# Designing an antibody against a helix-turn-helix regulator

How do you grip a helix whose exposed face mixes lysines, polar groups and greasy side chains? Hydrophobic patches invite cover, but any polar group buried alongside them gives up water and needs a new partner. That is the problem posed by our target, a helix-turn-helix transcriptional regulator. Every structure and outcome here comes from computation, not from an assay.

Target sequence: MSVREEQIVSYLMRGQTNREIARSLDISEKTVKHYMTILMQKLDVRNRVEAVLAAQKIGGPPDLFN

Starting antibody Fv: VH: QVQLVQSGAEVKKPGSSVKVSCKASGGSSRNLVIGWVRQAPGQGLEWMGVIAPSNDVTDYPQRFQGRVTITADESTATAYMELRSLRSDDTAVYYCARLEFPLGSSNVIEYWGQGTLVTVSS VL: DIQMTQSPSSLSASVGDRVTITCRASDMDPEGLNWYQHKPGEAPKLLIYSASTLHTGVPSRFSGSGSGTDFTLTINNLQPEDFATYYCQQSRLLLSSFGGGTKVEIK

Structure prediction before any mutation:
């Protein structure tokens, strides 16, 4: 993941909306939507709920990946 | 194994519309991102726009705004490109392309449809 | 929208030659510079992505390099199957833009 994608994951896990993420990163909401699309493709998930769950697995202890 | 299969060639009159389909199969069907590219005779490749249906995203270059509509049916993994108000200079081969993001935020086109010839003539 | 300037627009070469094609981004972050080969009657094929990464199955006689706004595709020991048109593509997020193409013709 890129630096920007990691930033977006951080805010996503805090429950921020696309608009709130856009403000936090000083980018447009459209740009956040584009990054979100890329993130969901990389995580192989369809929606925000699945994305949060996938991000928690990546950040969890190694035994949670097995 | 990944395949993009497009609808067949079409002959159209000026002022009409064309809708080309692109069915994705093989490989992962989740979060498909489909772009469209055309090539007119003797010309280069021209980007027409993109759809990411799972995220409700479409995006078009300015020169196609208002004339092109890209849609998708996730249940059949099929994307559609409709070009309206056809002119003779819209005669081209139209390709669908599956966008991948192997590195950062850059897209890469690994898989292309076979192309659909659209001929616009009176 | 950012224009890609690709040169030359065409070149003539013999089998065994080394050819060099250049692509210039007008004012870009060079993250997503890709190269494609396109032959008449076929869909384009990915050769190189991220400026220098060779796509699976592409012969090692193809190489890409570049930094800043200037990028190069090099074909060493040109083969009969390499006569085609080559395109650079700048990609960022869901956006894309192609260079004008370089037609490589047999001398």
């Amino acid at each position: 993941m890129s630096v920007r994608e990691e930033q977006i994951v951080s805010y996503l896990m805090r429950g921020q909306t696309n608009r709130e993420i856009a403000r936090s990163l000083d980018i447009s909401e459209k740009t956040v939507k584009h990054y979100m699309t890329i993130l969901m493709q990389k995580l192989d998930v369809r929606n925000r709920v699945e994305a949060v769950l996938a991000a928690q697995k990546i950040g969890g202890p190694p035994d949670l990946f097995n | 194994q990944v395949q993009l299969v497009q609808s067949g060639a079409e002959v159209k009159k000026p002022g009409s519309s064309v809708k080309v389909s692109c069915k994705a199969s093989g490989g992962s069907s989740r979060n498909l991102v489909i772009g469209w590219v055309r090539q007119a005779p003797g010309q280069g490749l021209e980007w027409m726009g993109v759809i990411a249906p799972s995220n409700d995203v479409t995006d078009y270059p300015q020169r196609f705004q208002g004339r092109v509509t890209i849609t998708a049916d996730e249940s059949t993994a099929t994307a559609y490109m409709e070009l309206r108000s056809l002119r003779s200079d819209d005669t081209a081969v139209y390709y669908c392309a599956r966008l991948e993001f192997p590195l950062g935020s850059s897209n890469v086109i690994e898989y292309w449809g076979q192309g659909t010839l659209v001929t616009v003539s009176s | 929208d950012i224009q890609m300037t690709q040169s030359p627009s065409s070149l003539s070469a013999s089998v065994g030659d080394r050819v060099t094609i250049t692509c210039r981004a007008s004012d870009m972050d060079p993250e997503g510079l890709n190269w494609y080969q396109h032959k008449p009657g076929e869909a384009p094929k990915l050769l190189i992505y991220s400026a220098s990464t060779l796509h699976t199955g592409v012969p090692s006689r193809f190489s890409g390099s570049g930094s800043g706004t200037d990028f190069t595709l090099t074909i060493n020991n040109l083969q009969p199957e390499d006569f085609a048109t080559y395109y650079c593509q700048q990609s960022r997020l869901l956006l894309s833009s192609f260079g004008g193409g370089t037609k490589v013709e047999i001398k």

HC and LC mark the antibody's heavy and light chains, each numbered sequentially; residues without either tag belong to the target. The site covers the helix from Lys30 to Leu43 and the loop from Asp44 to Arg46. Each design is built on, and compared with, the best so far, which we call the template.

## 1. LC Leu93Phe

If we introduce LC Leu93Phe, should we expect the binder to improve? No, expect a decline.

In the template, this CDR-L3 leucine nestles against His34, Tyr35 and Ile38. Phenylalanine keeps the hydrophobic character, yet no reliable bound arrangement emerges. A flat, rigid ring may fit this surface less well than a branched chain.

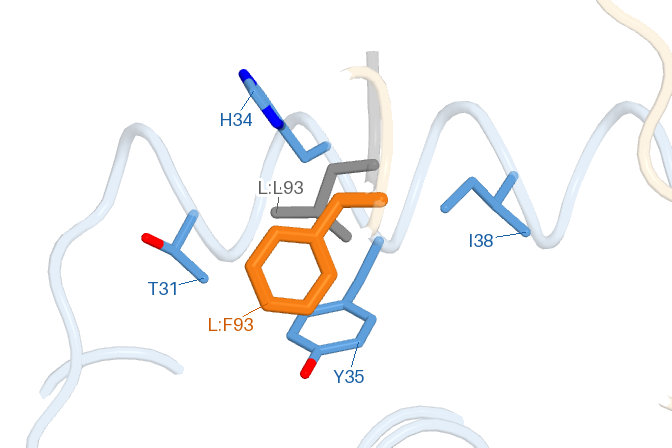
LC Leu93Phe near His34, Tyr35 and Ile38, with the old side chain gray, the new one orange and target residues blue. Throughout, dashed lines are the polar contacts of just the one model drawn; the description keeps to bonds found in a majority of the models.

## 2. HC Arg30Asp/Phe101Gln

Does HC Arg30Asp/Phe101Gln give better affinity than the template has? No, predicted affinity is poorer.

HC Arg30, in CDR-H1, hydrogen-bonds to the Asp44 backbone but sits near the similarly charged Arg46. HC Phe101, in CDR-H3, covers Ile38, Gln41 and Lys42. The variant's placement is uncertain. Aspartate could trade one repulsion for another, and glutamine gives up hydrophobic cover; either might be responsible.

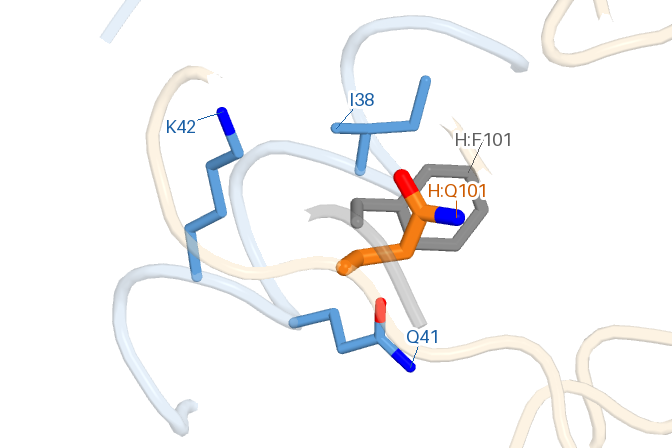
HC Phe101Gln overlaid on the template's pose, near Ile38, Gln41 and Lys42.

## 3. HC Val57Asp

Is there any binding benefit from HC Val57Asp? Yes, a predicted benefit.

The CDR-H2 valine only leans on Lys33. Aspartate keeps that contact, reaches His34, and hydrogen-bonds to His34 and Thr37. A carboxylate plausibly suits this polar, lysine-flanked stretch. Elsewhere, HC Asn55 and HC Asp56 gain hydrogen bonds to Lys33, and HC Arg30 forms a salt bridge with Asp44. This design becomes the template.

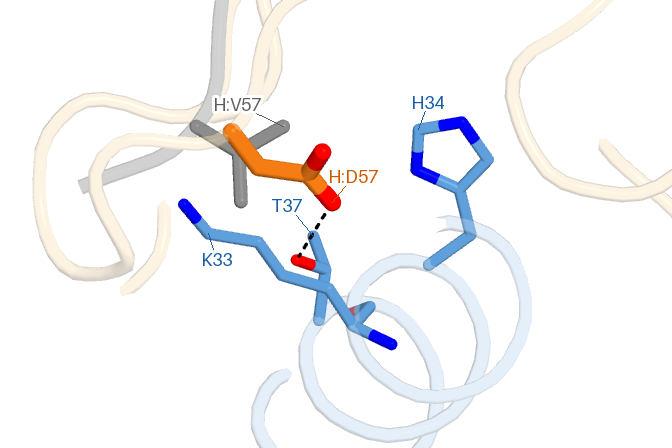
HC Val57Asp with Lys33, His34 and Thr37.

## 4. HC Asn31Asp

How does the HC Asn31Asp variant bind compared with the template? It is predicted to bind far more weakly.

This CDR-H1 asparagine hydrogen-bonds to the backbone of Met40 and Val45, while its own backbone bonds to Gln41. Aspartate has nearly the same shape but cannot donate a hydrogen bond through its side chain. No dependable pose results, perhaps because its charge would face backbone carbonyl oxygens.

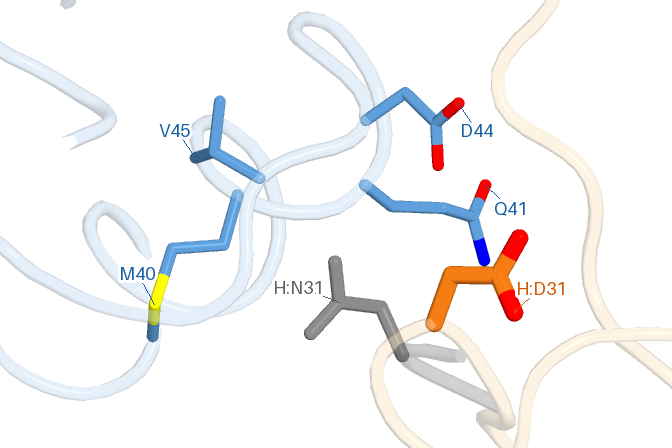
HC Asn31Asp superimposed on the template's pose, beside Met40, Gln41 and Val45.

## 5. HC Asn31His/Ser105Asp

Should we expect HC Asn31His/Ser105Asp to improve the binder? No, expect a steep decline.

Histidine can donate a hydrogen bond, but its ring may not reproduce the asparagine's geometry at Met40 and Val45. HC Ser105, in CDR-H3, bonds to Lys42 through its backbone, so aspartate need not add anything there. The complex is too uncertain to separate the effects.

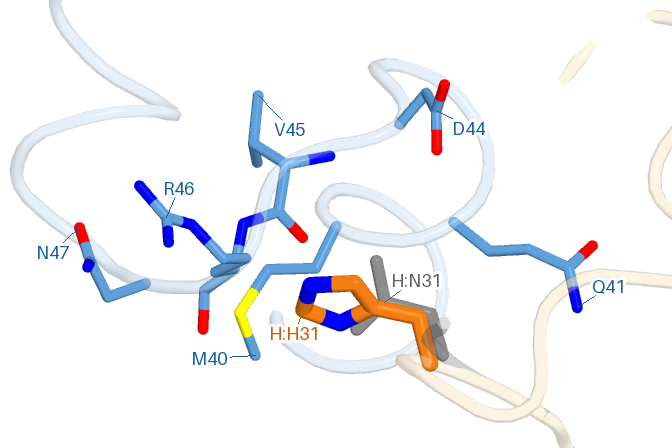
HC Asn31His placed on the template's pose, near Met40, Gln41, Val45 and Arg46.

## 6. HC Asp56Trp/Asp59Asn

Does HC Asp56Trp/Asp59Asn raise affinity? No, computed affinity is much poorer.

In the template, the HC Asp56 backbone bonds to Lys33, while HC Asp59 lies against Lys30 and His34 and hydrogen-bonds to the histidine. The variant has no convincing docked position. Removing negative charge from CDR-H2 beside these lysines could explain this, as could the tryptophan's bulk.

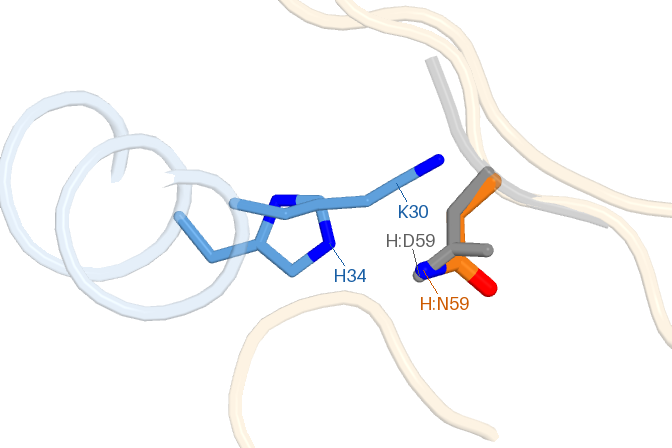
HC Asp59Asn overlaid on the template's pose, next to Lys30 and His34.

## 7. HC Asp57Asn/Asp59Gly

Would binding benefit from HC Asp57Asn/Asp59Gly? No, the pair is a serious predicted liability.

Both aspartates hydrogen-bond to His34, and HC Asp57 also engages Thr37. Asparagine retains shape without charge, while glycine removes the side chain altogether. The antibody finds no clear seat, which is consistent with this region favoring carboxylates, though neither mutation is isolated.

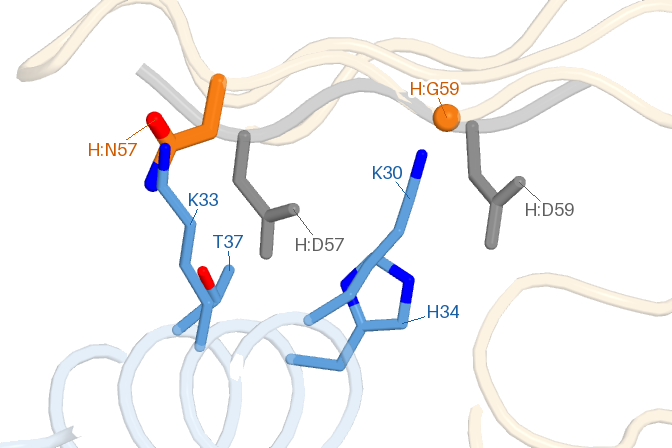
HC Asp57Asn/Asp59Gly set on the template's pose, with Lys30, Lys33, His34 and Thr37.

## 8. HC Asp59Glu/LC Leu93Val

How does the HC Asp59Glu/LC Leu93Val variant compare with the template? Its modelled binding is far weaker.

Both mutations look conservative, yet no trustworthy pose remains. Glutamate keeps the charge but may overshoot His34, and valine may fall short of the leucine's contacts with His34, Tyr35 and Ile38. Keeping the chemical class does not guarantee keeping the fit.

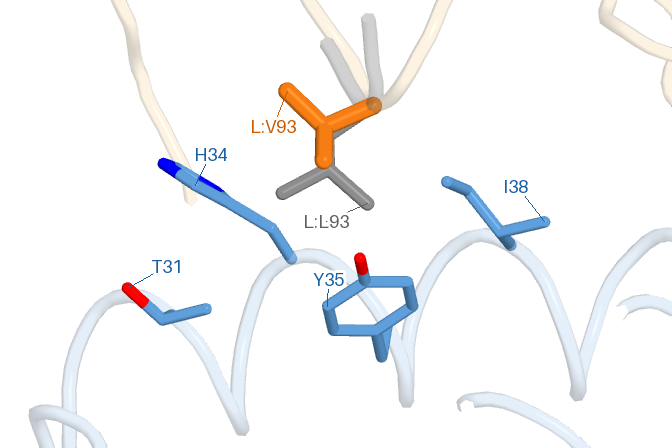
LC Leu93Val with Thr31, His34, Tyr35 and Ile38.

## 9. HC Asp59Thr/Leu99Val

If we introduce HC Asp59Thr/Leu99Val, should we expect an improvement? No, expect a large decline.

Threonine removes the carboxylate facing Lys30 and His34. HC Leu99 bonds to Gln41 through its backbone, which valine's branching might shift. With the binding mode unresolved, we cannot divide the loss between them.

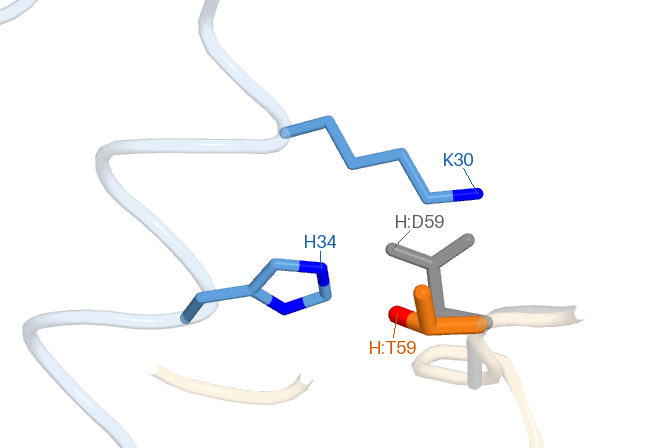
HC Asp59Thr superimposed on the template's pose, near Lys30 and His34.

## 10. HC Asn31Gln/Asn55Met

Does HC Asn31Gln/Asn55Met give better affinity than the template has? Yes, predicted affinity is better.

HC Gln31 keeps the backbone bond to Gln41 and now hydrogen-bonds to the Arg46 backbone, giving up the asparagine's bonds to Met40 and Val45. Unlike aspartate or histidine, it preserves a neutral amide. HC Met55 loses the asparagine's hydrogen bond to Thr37 but spreads across Met36, Thr37 and Met40, a largely nonpolar patch that should suit it.

Meanwhile, HC Arg30 leaves Arg46 and bonds to the Gln41 backbone, and HC Val33 meets Gln41. Against that, HC Thr58 loses a bond to Lys30, and LC Glu31 approaches the like-charged Glu5. The mutations share the credit, and both enter the template.

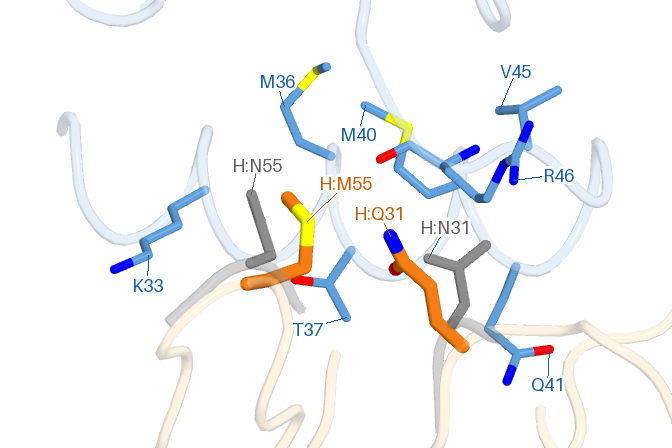
HC Asn31Gln/Asn55Met with Met36, Thr37, Met40, Gln41 and Arg46.

## 11. LC Leu93Trp

Is there any binding benefit from LC Leu93Trp? None; it is a predicted liability.

Tryptophan keeps Tyr35 and reaches Thr31 but abandons His34 and Ile38. Its neighbor LC Leu94 also loses Ile38, and HC Met55 loses its backbone bond to Lys33. As with phenylalanine, a ring seems a poor match for the space leucine fills.

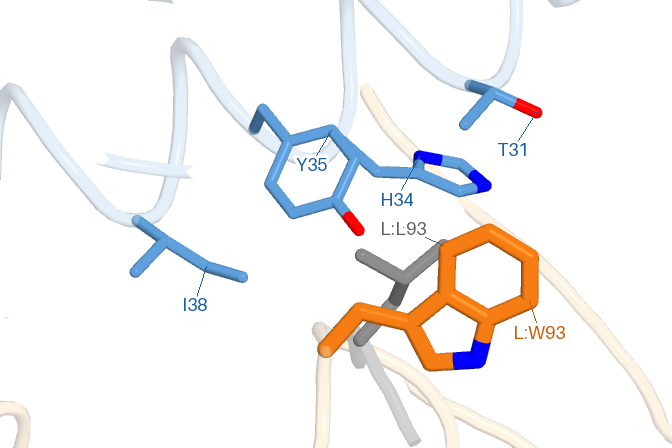
LC Leu93Trp with Thr31, His34, Tyr35 and Ile38.

## 12. HC Phe101Trp/Gly104Arg

How does the HC Phe101Trp/Gly104Arg variant bind compared with the template? It is predicted to bind more tightly.

Tryptophan covers Ile38, Gln41 and Lys42 as phenylalanine does, and its backbone adds a hydrogen bond to Gln41. HC Arg30 also settles against Gln41. HC Arg104, like the glycine, only grazes Met1. The contacts suggest that the larger ring helps, but it is not tested alone. Both mutations are carried forward.

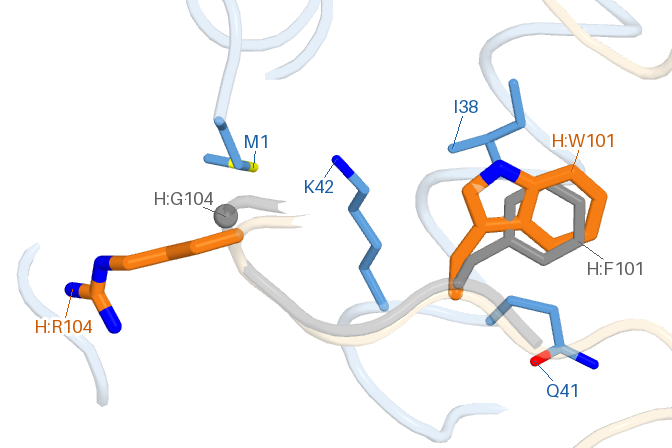
HC Phe101Trp/Gly104Arg with Met1, Ile38, Gln41 and Lys42.

## 13. HC Ser105Leu/LC Leu94Arg

Should we expect HC Ser105Leu/LC Leu94Arg to improve the binder? No, expect a sharp decline.

LC Leu94 rests on His34, Thr37 and Ile38, where arginine would push a charge into a packed surface. Leucine in place of HC Ser105 might disturb the backbone bond to Lys42. The variant cannot be placed reliably, so both remain suspects.

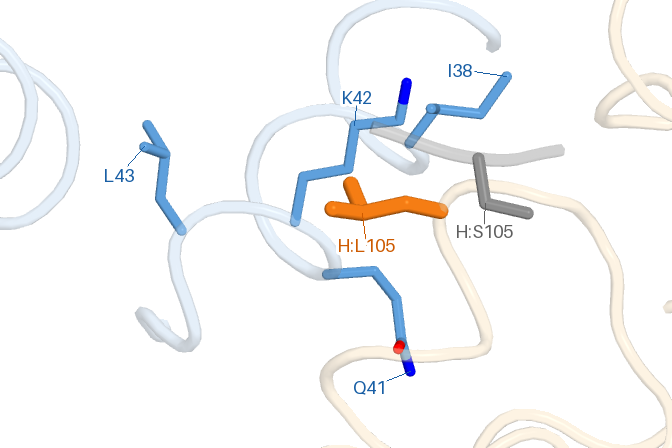
HC Ser105Leu overlaid on the template's pose, near Ile38, Gln41, Lys42 and Leu43.

## 14. HC Asp59Thr

Does HC Asp59Thr on its own improve affinity? No, predicted affinity is far poorer.

The aspartate presses against His34 and hydrogen-bonds to it, whereas threonine scarcely reaches it. In this template, that mutation alone is enough for a large loss. Together with the earlier paired substitutions, it suggests that both aspartate's charge and its reach matter.

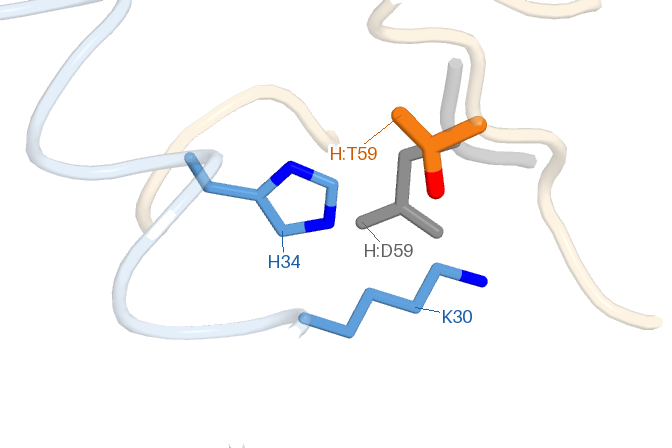
HC Asp59Thr with Lys30 and His34.

## 15. HC Leu103Gly

Would binding benefit from HC Leu103Gly? No, it is predicted to suffer.

This CDR-H3 leucine only brushes Met1, Lys42 and Leu43, and glycine gains a backbone bond to Lys42. Farther away, HC Arg30 leaves Gln41 for Arg46 and a salt bridge with Glu50, HC Gln31 touches Met40, and HC Ser29 loses its bond to Asp44. These mixed changes do not clearly explain the result, though glycine may loosen the loop.

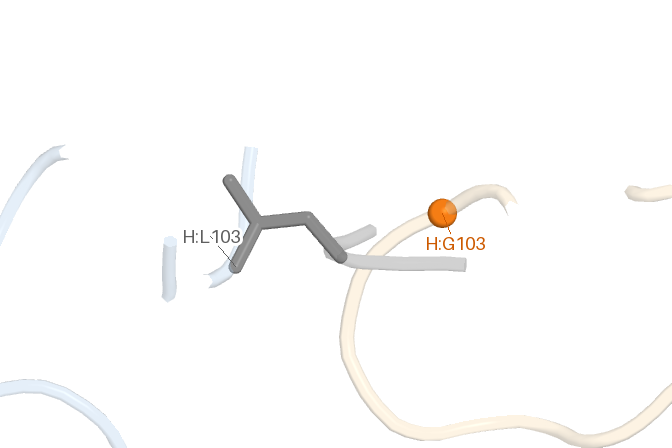
HC Leu103Gly with the template laid onto the new pose and no target residue close enough to draw.

## 16. LC Leu94Thr

How does the LC Leu94Thr variant compare with the template? It is expected to bind much more weakly.

Threonine is shorter and more polar than the leucine spanning His34, Thr37 and Ile38, and no credible pose survives. Lost hydrophobic cover is a likely reason, and would also fit the arginine variant in design 13.

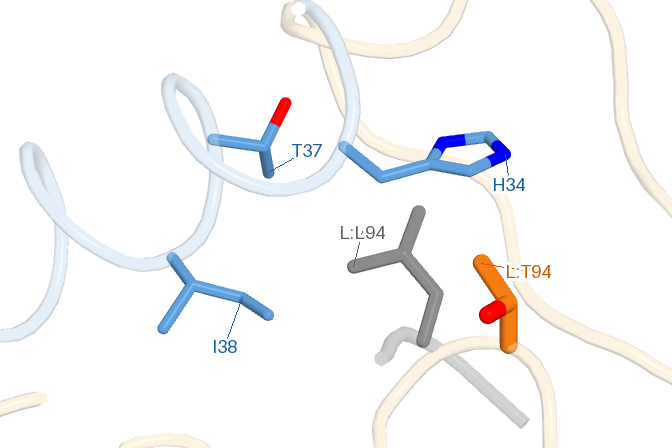
LC Leu94Thr placed on the template's pose, beside His34, Thr37 and Ile38.

## 17. HC Arg30Pro/Thr58Asn

If we introduce HC Arg30Pro/Thr58Asn, should we expect the binder to improve? No, expect a large decline.

HC Arg30 bonds to the Gln41 backbone and lies along Gln41 and Asp44. Proline can donate no hydrogen bond and may bend CDR-H1. HC Thr58 merely skims Lys30 and His34, so proline is the likelier cause, but the variant's uncertain placement leaves that open.

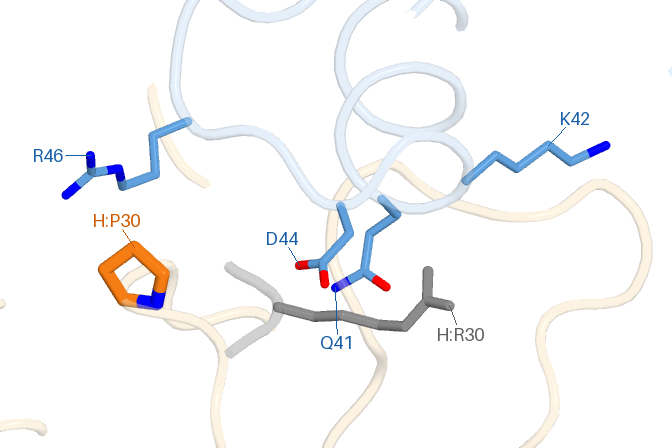
HC Arg30Pro superimposed on the template's pose, near Gln41, Asp44 and Arg46.

## 18. HC Val33Gln

Does HC Val33Gln give better affinity than the template has? No, computed affinity is much poorer.

This compact CDR-H1 valine sits against Gln41, which several other antibody residues also engage. Glutamine yields no well-defined complex, possibly because a longer polar chain crowds that cluster.

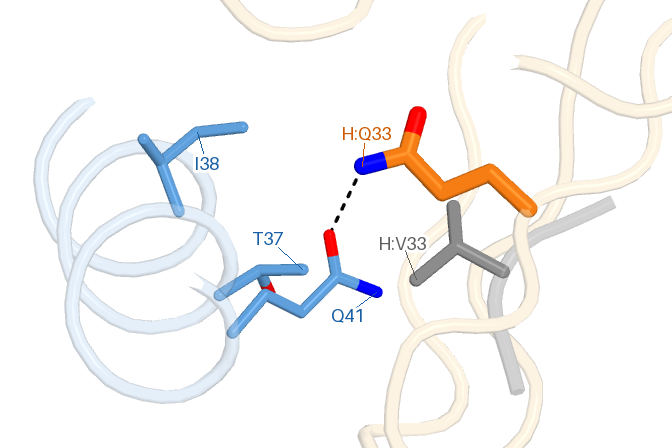
HC Val33Gln set on the template's pose, with Thr37, Ile38 and Gln41.

## The resulting antibody

The best overall is design 12, carrying HC Asn31Gln/Asn55Met/Val57Asp/Phe101Trp/Gly104Arg. It is predicted to bind far better than the starting antibody, although confidence in its interface is only moderate.

Final sequence: VH: QVQLVQSGAEVKKPGSSVKVSCKASGGSSRQLVIGWVRQAPGQGLEWMGVIAPSMDDTDYPQRFQGRVTITADESTATAYMELRSLRSDDTAVYYCARLEWPLRSSNVIEYWGQGTLVTVSS VL: DIQMTQSPSSLSASVGDRVTITCRASDMDPEGLNWYQHKPGEAPKLLIYSASTLHTGVPSRFSGSGSGTDFTLTINNLQPEDFATYYCQQSRLLLSSFGGGTKVEIK

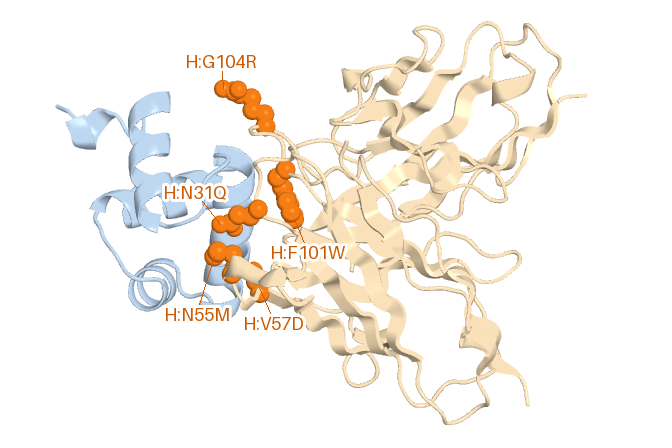
The final complex, with the target pale blue, the antibody pale orange and side chains that differ from the start as orange spheres.

## What this target wants

Around Lys33, His34 and Thr37, the predictions favor short carboxylates, namely HC Asp57 and HC Asp59, both hydrogen-bonding to His34. The helix's nonpolar surface favors matched shapes: LC Leu93 and LC Leu94 around Ile38, HC Met55 over Met36 and Met40, and a large aromatic at HC position 101 across Ile38, Gln41 and Lys42.

Near Gln41 and the following loop, they favor HC Arg30, a neutral amide at HC position 31 and a compact HC Val33. The evidence for HC positions 30, 55 and 101 comes only from paired mutations.

The predictions argue against rings at LC position 93, polar replacements for LC Leu94 or HC Val33, a negative charge at HC position 31, glycine at HC position 103, and any of the tested substitutes for HC Asp59.